The target was an AraC/XylS-type helix-turn-helix protein from Bacteroides faecalis, possibly just one domain of it. The site we looked at was a largely helical surface, with a hydrophobic patch in the middle and charged and polar side chains around it.

Target sequence: MTIFSKIDSACVLMRELIDQPVSMQEIAKKSGIGYSLFRRLFKEKMNCAPVQYFQELKLHKAIELLTTTIPVKEIAYRLDFESPAYFSARFKK

Starting binder, a 91-residue minibinder: MKELIITFPKNSADNDDSFFNDFILYLARLLARRIARESGLEDPDEYEFTERESGDGSKWILELYLKDEKKATVIIKKDENRVTIIVRYLN

Predicted starting complex, target first:
């Protein structure tokens, strides 16, 4: 398995774990790559940071779920958006 | 100027306006970061949002700034049955 194919495997893993509280350090470990190398190679191949890519996957899924009958609190919980400090700190005026 | 429009039904179980607003604003930030990356801006941590609500409370307007320059506007409209997110950005 080439080193860049491990980045493809990481993207697959991110999709499988989209609804779980997983860090990018854990994704790198599960992909068999040290985190520093993972970050560099991911940026090189994907043109964005791993955390940014994962957040964009969550964004896409959240928009999909918003078209259903699932309440917003449940969507946030399923996608691990439950970070009250983050919401409060970033959007208070 | 380019425009992205997302419309979805309002769920009657979402009657907690504070949490709903925070979630939608968080999604708007993620959309703005995606737009910045697609527009070639490579420093997403320097973005600032301003937020204001319309006089009748039916919409929010968020403006995304990079170094005091407006890069995008996000308009969030709510009515009885739907929520619409409109993103307008400059290339």
């Amino acid at each position: 398995m080439t080193i860049f194919s491990k980045i493809d495997s990481a993207c697959v893993l991110m999709r499988e774990l989209i609804d779980q509280p997983v860090s990018m350090q854990e994704i790198a470990k599960k992909s068999g790559i040290g985190y520093s190398l993972f970050r560099r190679l991911f940026k090189e191949k994907m043109n964005c940071a791993p955390v940014q890519y994962f957040q964009e996957l969550k964004l896409h899924k959240a928009i999909e779920l918003l078209t259903t009958t699932i309440p917003v609190k449940e969507i946030a919980y399923r996608l691990d958006f439950e970070s009250p400090a983050y919401f409060s700190a970033r959007f208070k005026k | 100027m380019k425009e992205l429009i997302i419309t979805f039904p309002k769920n009657s179980a979402d009657n907690d306006d504070s949490f709903f607003n925070d979630f939608i604003l968080y999604l708007a930030r993620l959309l703005a970061r995606r737009i910045a990356r697609e527009s070639g801006l490579e420093d997403p941590d320097e973005y600032e949002f301003t937020e204001r609500e319309s006089g009748d409370g039916s919409k929010w307007i968020l403006e995304l700034y990079l170094k005091d320059e407006k890069k995008a506007t996000v308009i969030i409209k709510k009515d009885e049955n739907r929520v619409t997110i409109i993103v307008r950005y400059l290339n």

The structures and binding outcomes here were all computed, and none came from an assay.

The binder began with its first helix lying across the site and its first strand and the following loop along one edge. A script chose the edits, always on the binder, and each variant was compared with the best design so far, which we will call the reference.

## Variant 1: D14Y/L25F

We began with D14Y/L25F. The binder's loop residue D14 lay against the target's P71 and V72 and hydrogen-bonded to the V72 backbone, while L25, in the first helix, had no lasting contact. When we introduced the pair, what we saw was much looser predicted binding.

The model could not place this variant reliably. A small aspartate suits the exposed backbone at the start of a helix, and tyrosine may have been a poor substitute, though L25F could also have contributed.

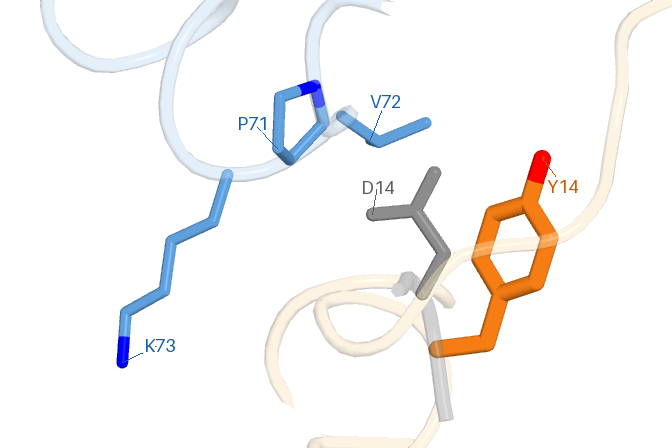
D14Y beside the target's P71, V72 and K73, with the old side chain in gray, the new one in orange and target residues in blue. Throughout, dashed lines are the polar contacts of just the one model drawn; the text counts only contacts that most of the models share.

## Variant 2: D14L/R37Y

Next, D14L changed that same loop residue, and R37Y replaced a helix arginine that touched the target's C48 and formed a salt bridge with its E56. The model suggested that the pair left affinity far lower than before.

Again no dependable complex emerged. Leucine cannot hydrogen-bond through its side chain and tyrosine cannot supply a positive charge, so either edit could have been costly.

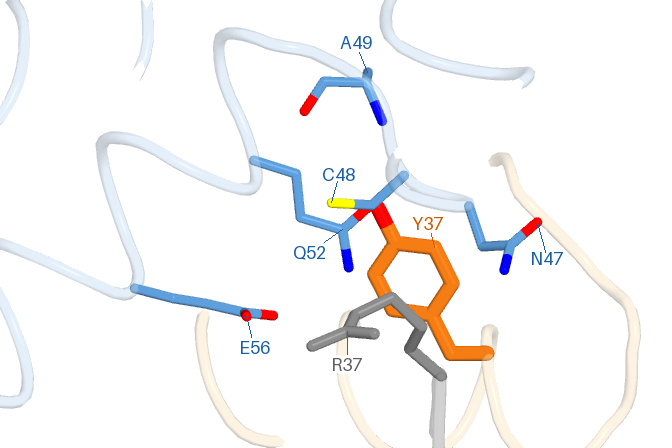
R37Y, laid onto the earlier design's pose, near the target's C48, Q52 and E56.

## Variant 3: L25W/R33E

L25W/R33E changed two helix positions at the fringe: L25 was clear of the target, and R33 only grazed its Q52. The predicted grip of this variant loosened.

Its placement was uncertain, and the old contacts offered little explanation. The starting design remained the reference.

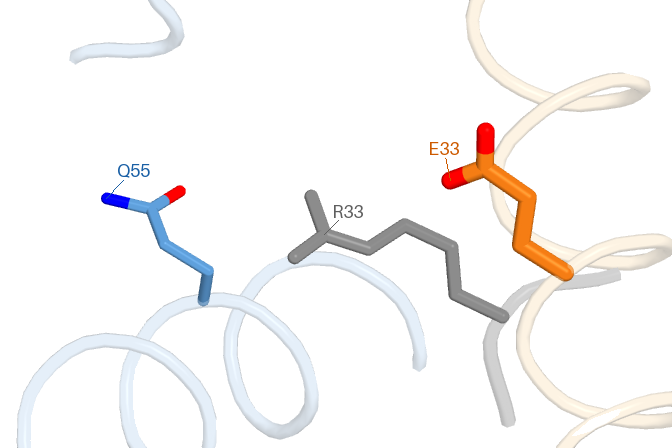
R33E shown with the target's Q55.

## Variant 4: Y26H/R34E

Y26H/R34E also lay in the first helix. Y26 sat among the target's aromatic F81, Y86, F87 and F91, and R34 rested against its E56. With these edits introduced, we saw tighter predicted binding, and this became the reference.

The smaller H26 kept contact with the target's F81 and F87. E34 came close to the like charge of E56, ordinarily a drawback, but also reached the target's H60 and hydrogen-bonded to it. That bond may have outweighed the repulsion, or histidine may have fitted the aromatic cluster more comfortably.

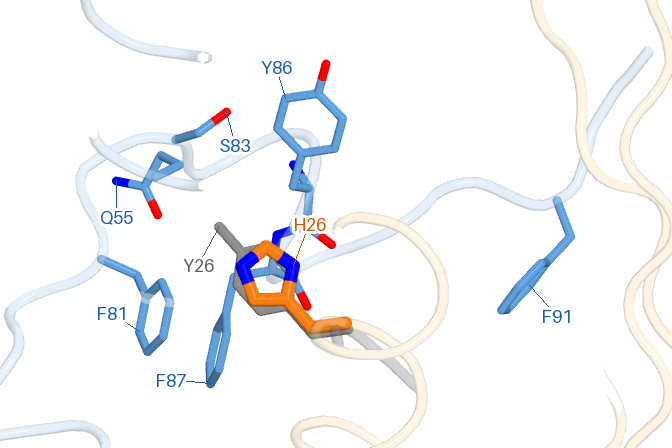
Y26H among the target's F81, Y86, F87 and F91.

## Variant 5: F8H/F23L/R33E

In F8H/F23L/R33E, the first-strand residue F8 had touched the target's L66, the helix residue F23 had covered its V72, A76 and F81, and R33 had only brushed Q52. The model put affinity far below that of the reference.

It found no convincing arrangement. One hydrophobic ring had become polar and another had become a smaller aliphatic group, which plausibly weakened the cover over the target's hydrophobic patch.

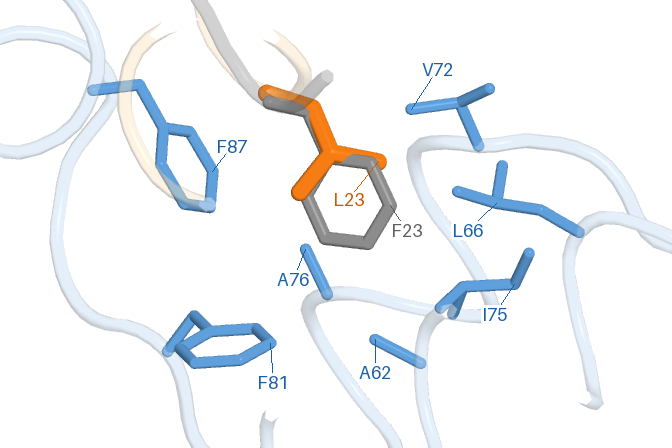
F23L with the target's L66, V72, I75, A76 and F81.

## Variant 6: S12P/I24Y

Then came S12P/I24Y. S12, in the loop, made no regular contact, and I24, in the helix, just reached the target's L66. The modelled grip tightened, and we carried both edits forward.

Y24 now lay against the target's L66 and V72, while P12 stayed off the surface. The binder's F8 gained the target's I63, N11 gained P71 and F23 gained L66, although I6 and L27 lost their hold on I63 and A62, respectively. The larger ring probably filled space that isoleucine could not, and proline may have steadied the loop.

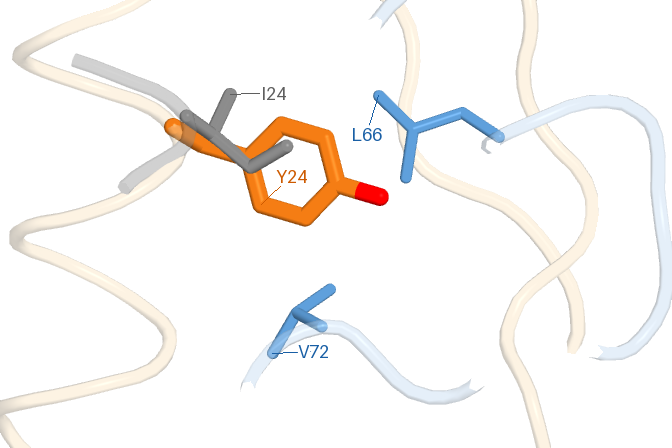
I24Y next to the target's L66 and V72.

## Variant 7: F8W/L30A/E51Q

For F8W/L30A/E51Q, F8 had been resting on the target's I63 and L66, the helix residue L30 on its L59, and E51, in the second strand, on nothing consistently. Introducing the three gave much looser predicted binding.

No trustworthy pose was found. Tryptophan may have been too bulky for its place, and alanine too short to cover the target's L59.

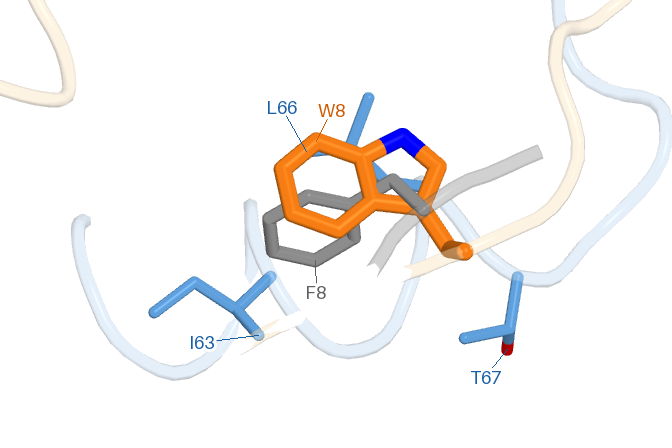
F8W beside the target's I63, L66 and T67.

## Variant 8: F8Y/D14P/F49S

F8Y/D14P/F49S altered F8, on the target's I63 and L66, along with D14, at its P71 and V72, and F49, a second-strand residue away from the interface. The model suggested that this left affinity far lower.

The complex was unresolved. Proline removed aspartate's hydrogen-bonding groups, tyrosine brought a hydroxyl to a hydrophobic spot, and serine may have weakened the binder's own fold.

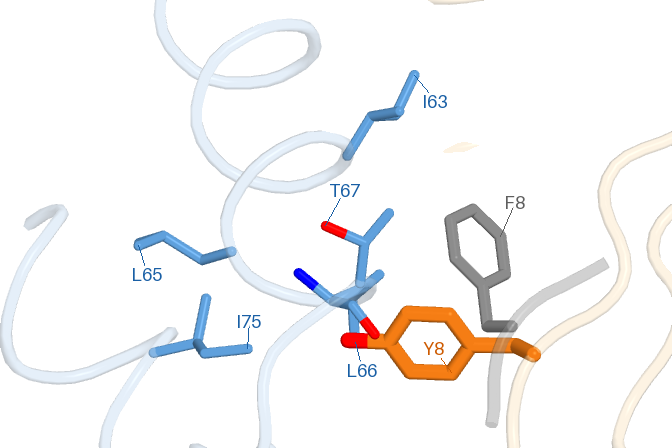
F8Y, laid onto the earlier design's pose, near the target's I63, L66 and T67.

## Variant 9: F8M/P9G

F8M/P9G changed neighbours in the first strand, where F8 met the target's I63 and L66 and P9 met its T67. The computed grip loosened sharply.

The model could not settle on a binding mode. Methionine is hydrophobic but flexible, and glycine frees a backbone that proline restrains, so this edge may have lost its shape.

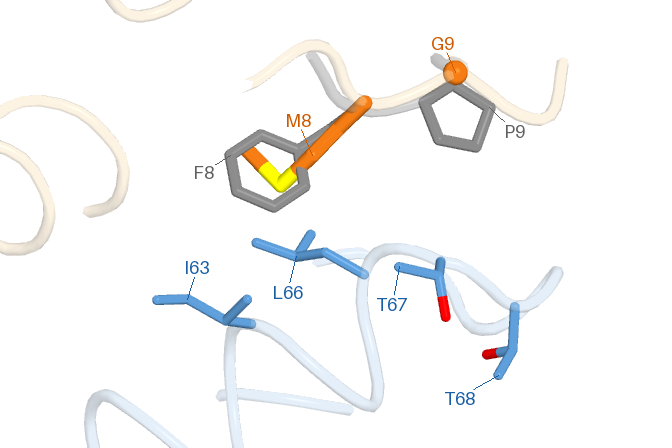
F8M/P9G, laid onto the earlier design's pose, with the target's I63, L66 and T67.

## Variant 10: F23G/L31Y

F23G/L31Y returned us to the helix. F23 was nestled among the target's L66, V72, I75, A76 and F81, and L31 touched its L59. When we introduced these edits, predicted binding became much looser.

There was no reliable structure to inspect. Glycine would leave a hollow at the centre of the interface and tends to destabilize helices, making it the likelier cause, though tyrosine may have added crowding.

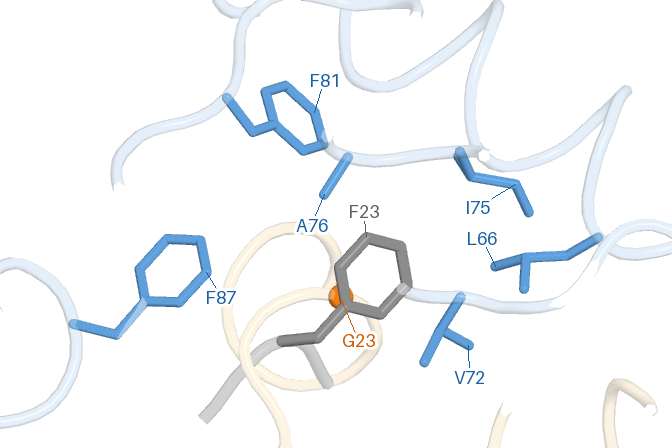
F23G, laid onto the earlier design's pose, facing the target's L66, V72, I75, A76 and F81.

## Variant 11: I6K/F23R/E34D

In I6K/F23R/E34D, the strand residue I6 had skimmed the target's I63, F23 had occupied the hydrophobic patch, and E34 had lain by its E56 while bonding to H60. According to the model, affinity ended up far lower than before.

The binder's position was again in doubt. Burying arginine among nonpolar residues would be costly, and the shorter aspartate may have fallen short of the target's H60.

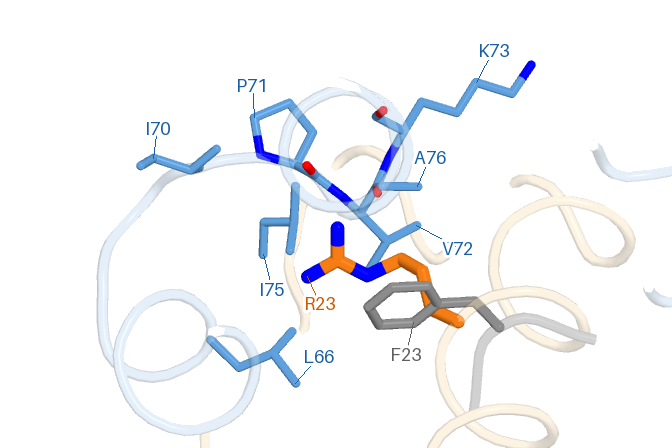
F23R, laid onto the earlier design's pose, near the target's L66, V72, I75 and A76.

## Variant 12: L31K/E53M

Next was L31K/E53M. L31 touched the target's L59, and E53, in the second strand, had no steady partner on the target. The predicted grip tightened, giving us a new reference.

K31 still lay against L59, presumably through the hydrocarbon part of its side chain, and M53 stayed clear. The binder's H26, L27 and R37 picked up contacts with the target's Y86, A62 and E56, respectively. The helix may have settled better, but the edited residues' own contacts did not explain the gain.

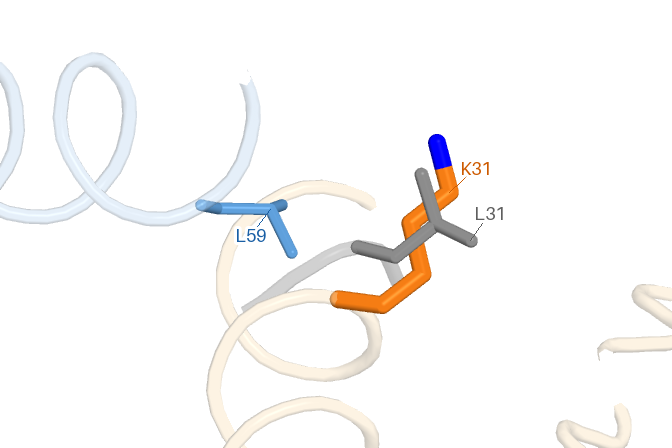
L31K beside the target's L59.

## Variant 13: R29N/L30F/E42R

R29N/L30F/E42R replaced R29, in fleeting contact with the target's A89; L30, lying on its Q55 and L59; and the loop residue E42, salt-bridged to its K43. With these in place, we saw much looser predicted binding.

No credible pose came back. The charge reversal would set arginine against lysine, and phenylalanine may have been too large for the space leucine filled.

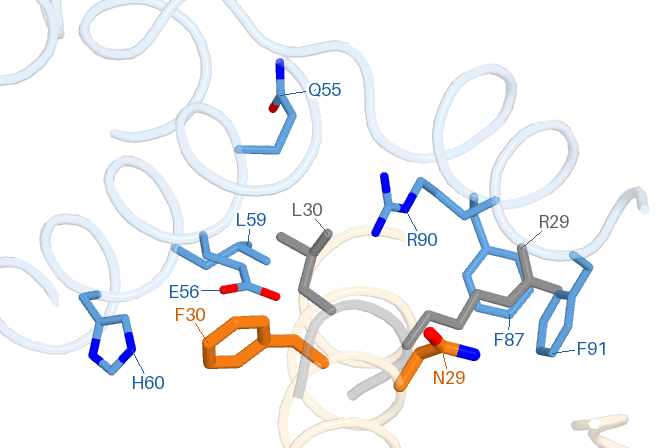
L30F and R29N with the target's Q55, L59, R90 and F91.

## Variant 14: I6L/D22G/L25A

In I6L/D22G/L25A, I6 had only grazed the target's I63, the helix residue D22 had pressed against its F87, and L25 had made no regular contact. The model suggested that the three left affinity higher than before, and we kept them.

L6 now sat properly on the target's I63, A25 met F91, and G22 brushed F91. The binder's F19 gained the target's P84, while H26 lost Y86. Removing a carboxylate from beside an aromatic ring may have helped, as may the better fit of L6, but no edit was tested alone.

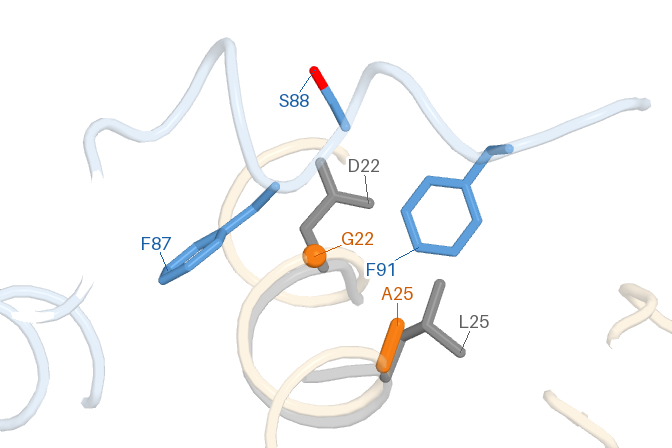
D22G and L25A near the target's F87, S88 and F91.

## Variant 15: N21D/A25L/E34I

N21D/A25L/E34I changed three helix positions. N21 was off the interface, A25 touched the target's F91, and E34 lay by its E56 and bonded to H60. The modelled grip loosened greatly.

Neither D21 nor L25 held a contact. I34 still touched the target's E56, but the bond to H60 was gone; the binder's R37 also stopped lying against E56, while L27 gained L59. Relieving the like-charge pairing had not been enough, which hinted that the hydrogen bond mattered more.

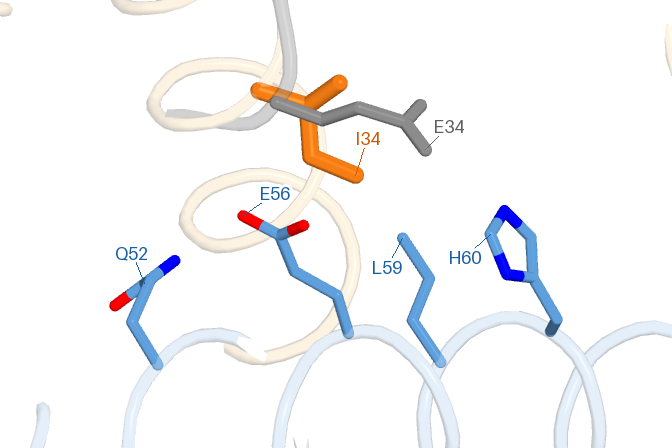
E34I beside the target's E56, L59 and H60.

## Variant 16: F8P/R29K

For F8P/R29K, F8 had spanned the target's I63, L66 and T67, and R29 had sat near the like charge of its R90. Once we introduced the pair, predicted binding was far looser.

P8 scarcely reached L66, and K29 preserved the charge conflict. The binder's L4, P9 and K10 found new contacts, but A13 lost the target's P71, F19 lost A76, and E42 lost its salt bridge to K43. Losing the ring, with proline now in a strand, probably shifted the interface.

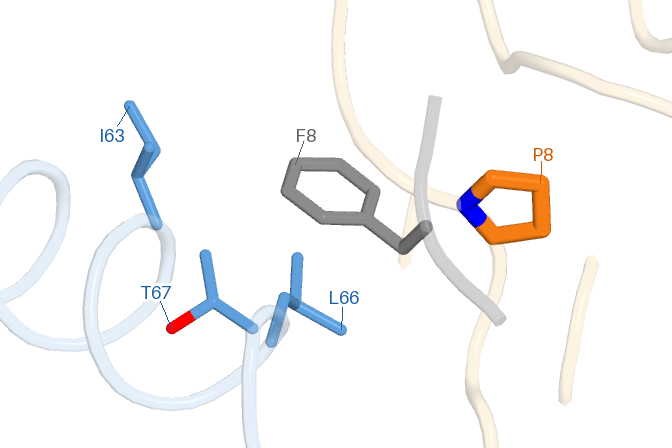
F8P with the target's I63, L66 and T67.

## Variant 17: F20L/Y24F

F20L/Y24F involved positions one helical turn apart. F20 lightly touched the target's V72, and Y24 covered its L66 and V72. The model left affinity about where it was, and the reference stood.

L20 made fuller contact with V72, and F24 kept both of tyrosine's partners. That suggested that the ring at position 24 mattered more than its hydroxyl.

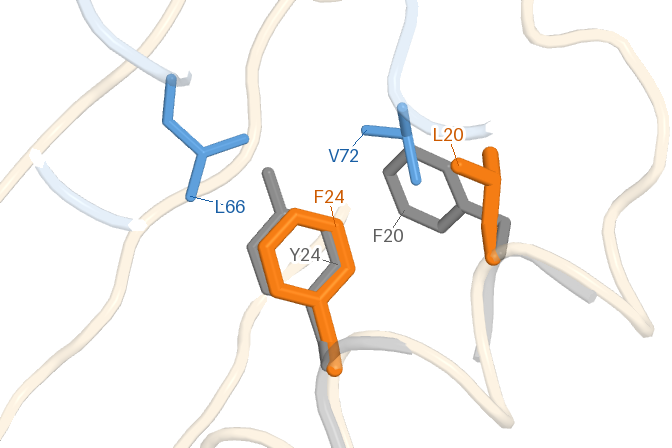
Y24F and F20L against the target's L66 and V72.

## Variant 18: Y24I/K31L/M53V

Y24I/K31L/M53V restored two starting residues and changed a third. Y24 had lain on the target's L66 and V72, K31 on its L59, and M53 on neither these nor any other target residue. The predicted grip loosened.

I24 only skimmed V72, L31 kept L59, and V53 reached the target's R90. Despite new contacts for the binder's L27 and E34, its F8 slipped off the target's T67, F23 off L66 and R37 off E56. This partly mirrored variant 6 and supported a role for the ring at position 24, without isolating it.

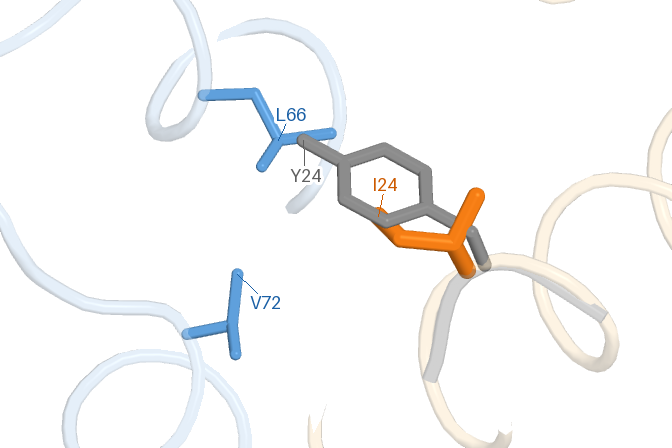
Y24I near the target's L66 and V72.

## Variant 19: A25N/W60Y

A25N/W60Y changed the binder's A25, in the helix, and W60, in the third strand, both of which touched the target's F91. When we introduced them, what we saw was essentially steady predicted binding, so the reference stayed.

Neither N25 nor Y60 kept a regular contact. These contacts with the target's F91 therefore seemed to contribute little.

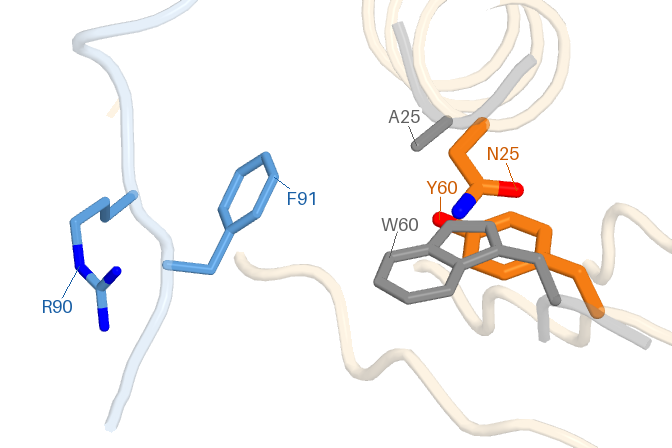
W60Y and A25N with the target's R90 and F91.

## What the predictions favored

The best design was variant 14, carrying I6L/S12P/D22G/I24Y/L25A/Y26H/L31K/R34E/E53M. Its modelled interface was confident, and it was predicted to bind far better than the start.

Final sequence: MKELILTFPKNPADNDDSFFNGFYAHLARLKAREIARESGLEDPDEYEFTERMSGDGSKWILELYLKDEKKATVIIKKDENRVTIIVRYLN

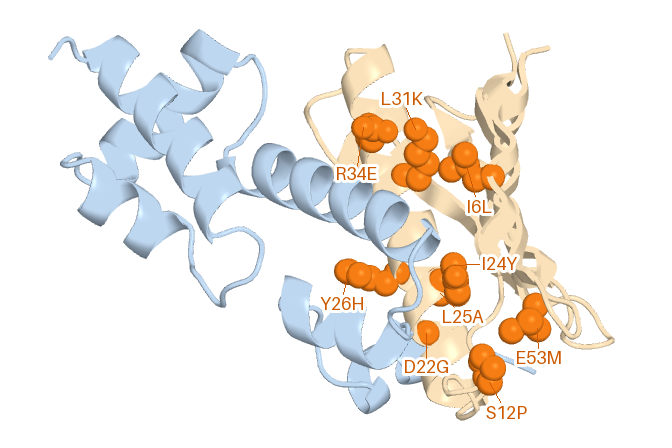
The whole final complex, with the target in pale blue, the binder in pale orange and side chains that differ from the start as orange spheres.

Because edits always came in groups, the lessons for single positions were inferences. Above all, the predictions favored aromatic cover of the target's hydrophobic patch. The binder's F8 lay over the target's I63, L66 and T67, and F23 over its L66, V72, I75, A76, F81 and F87, with the unedited F19 alongside. Every variant that replaced F8 or F23 fared far worse. Position 24 did well with tyrosine or phenylalanine against the target's L66 and V72, and leucine suited positions 6 and 30, facing its I63 and L59.

Around that core, the predictions favored polar partners: the binder's D14 at the target's V72 backbone, E34 at H60, R37 at E56 and E42 at K43. The best design also had histidine at position 26, glycine at 22 and lysine at 31, while positions 20 and 25 allowed some variation.

The changes to avoid, on this evidence, were shrinking, enlarging or charging the central phenylalanines, resizing L30, and giving up the hydrogen bonds and salt bridges at the rim.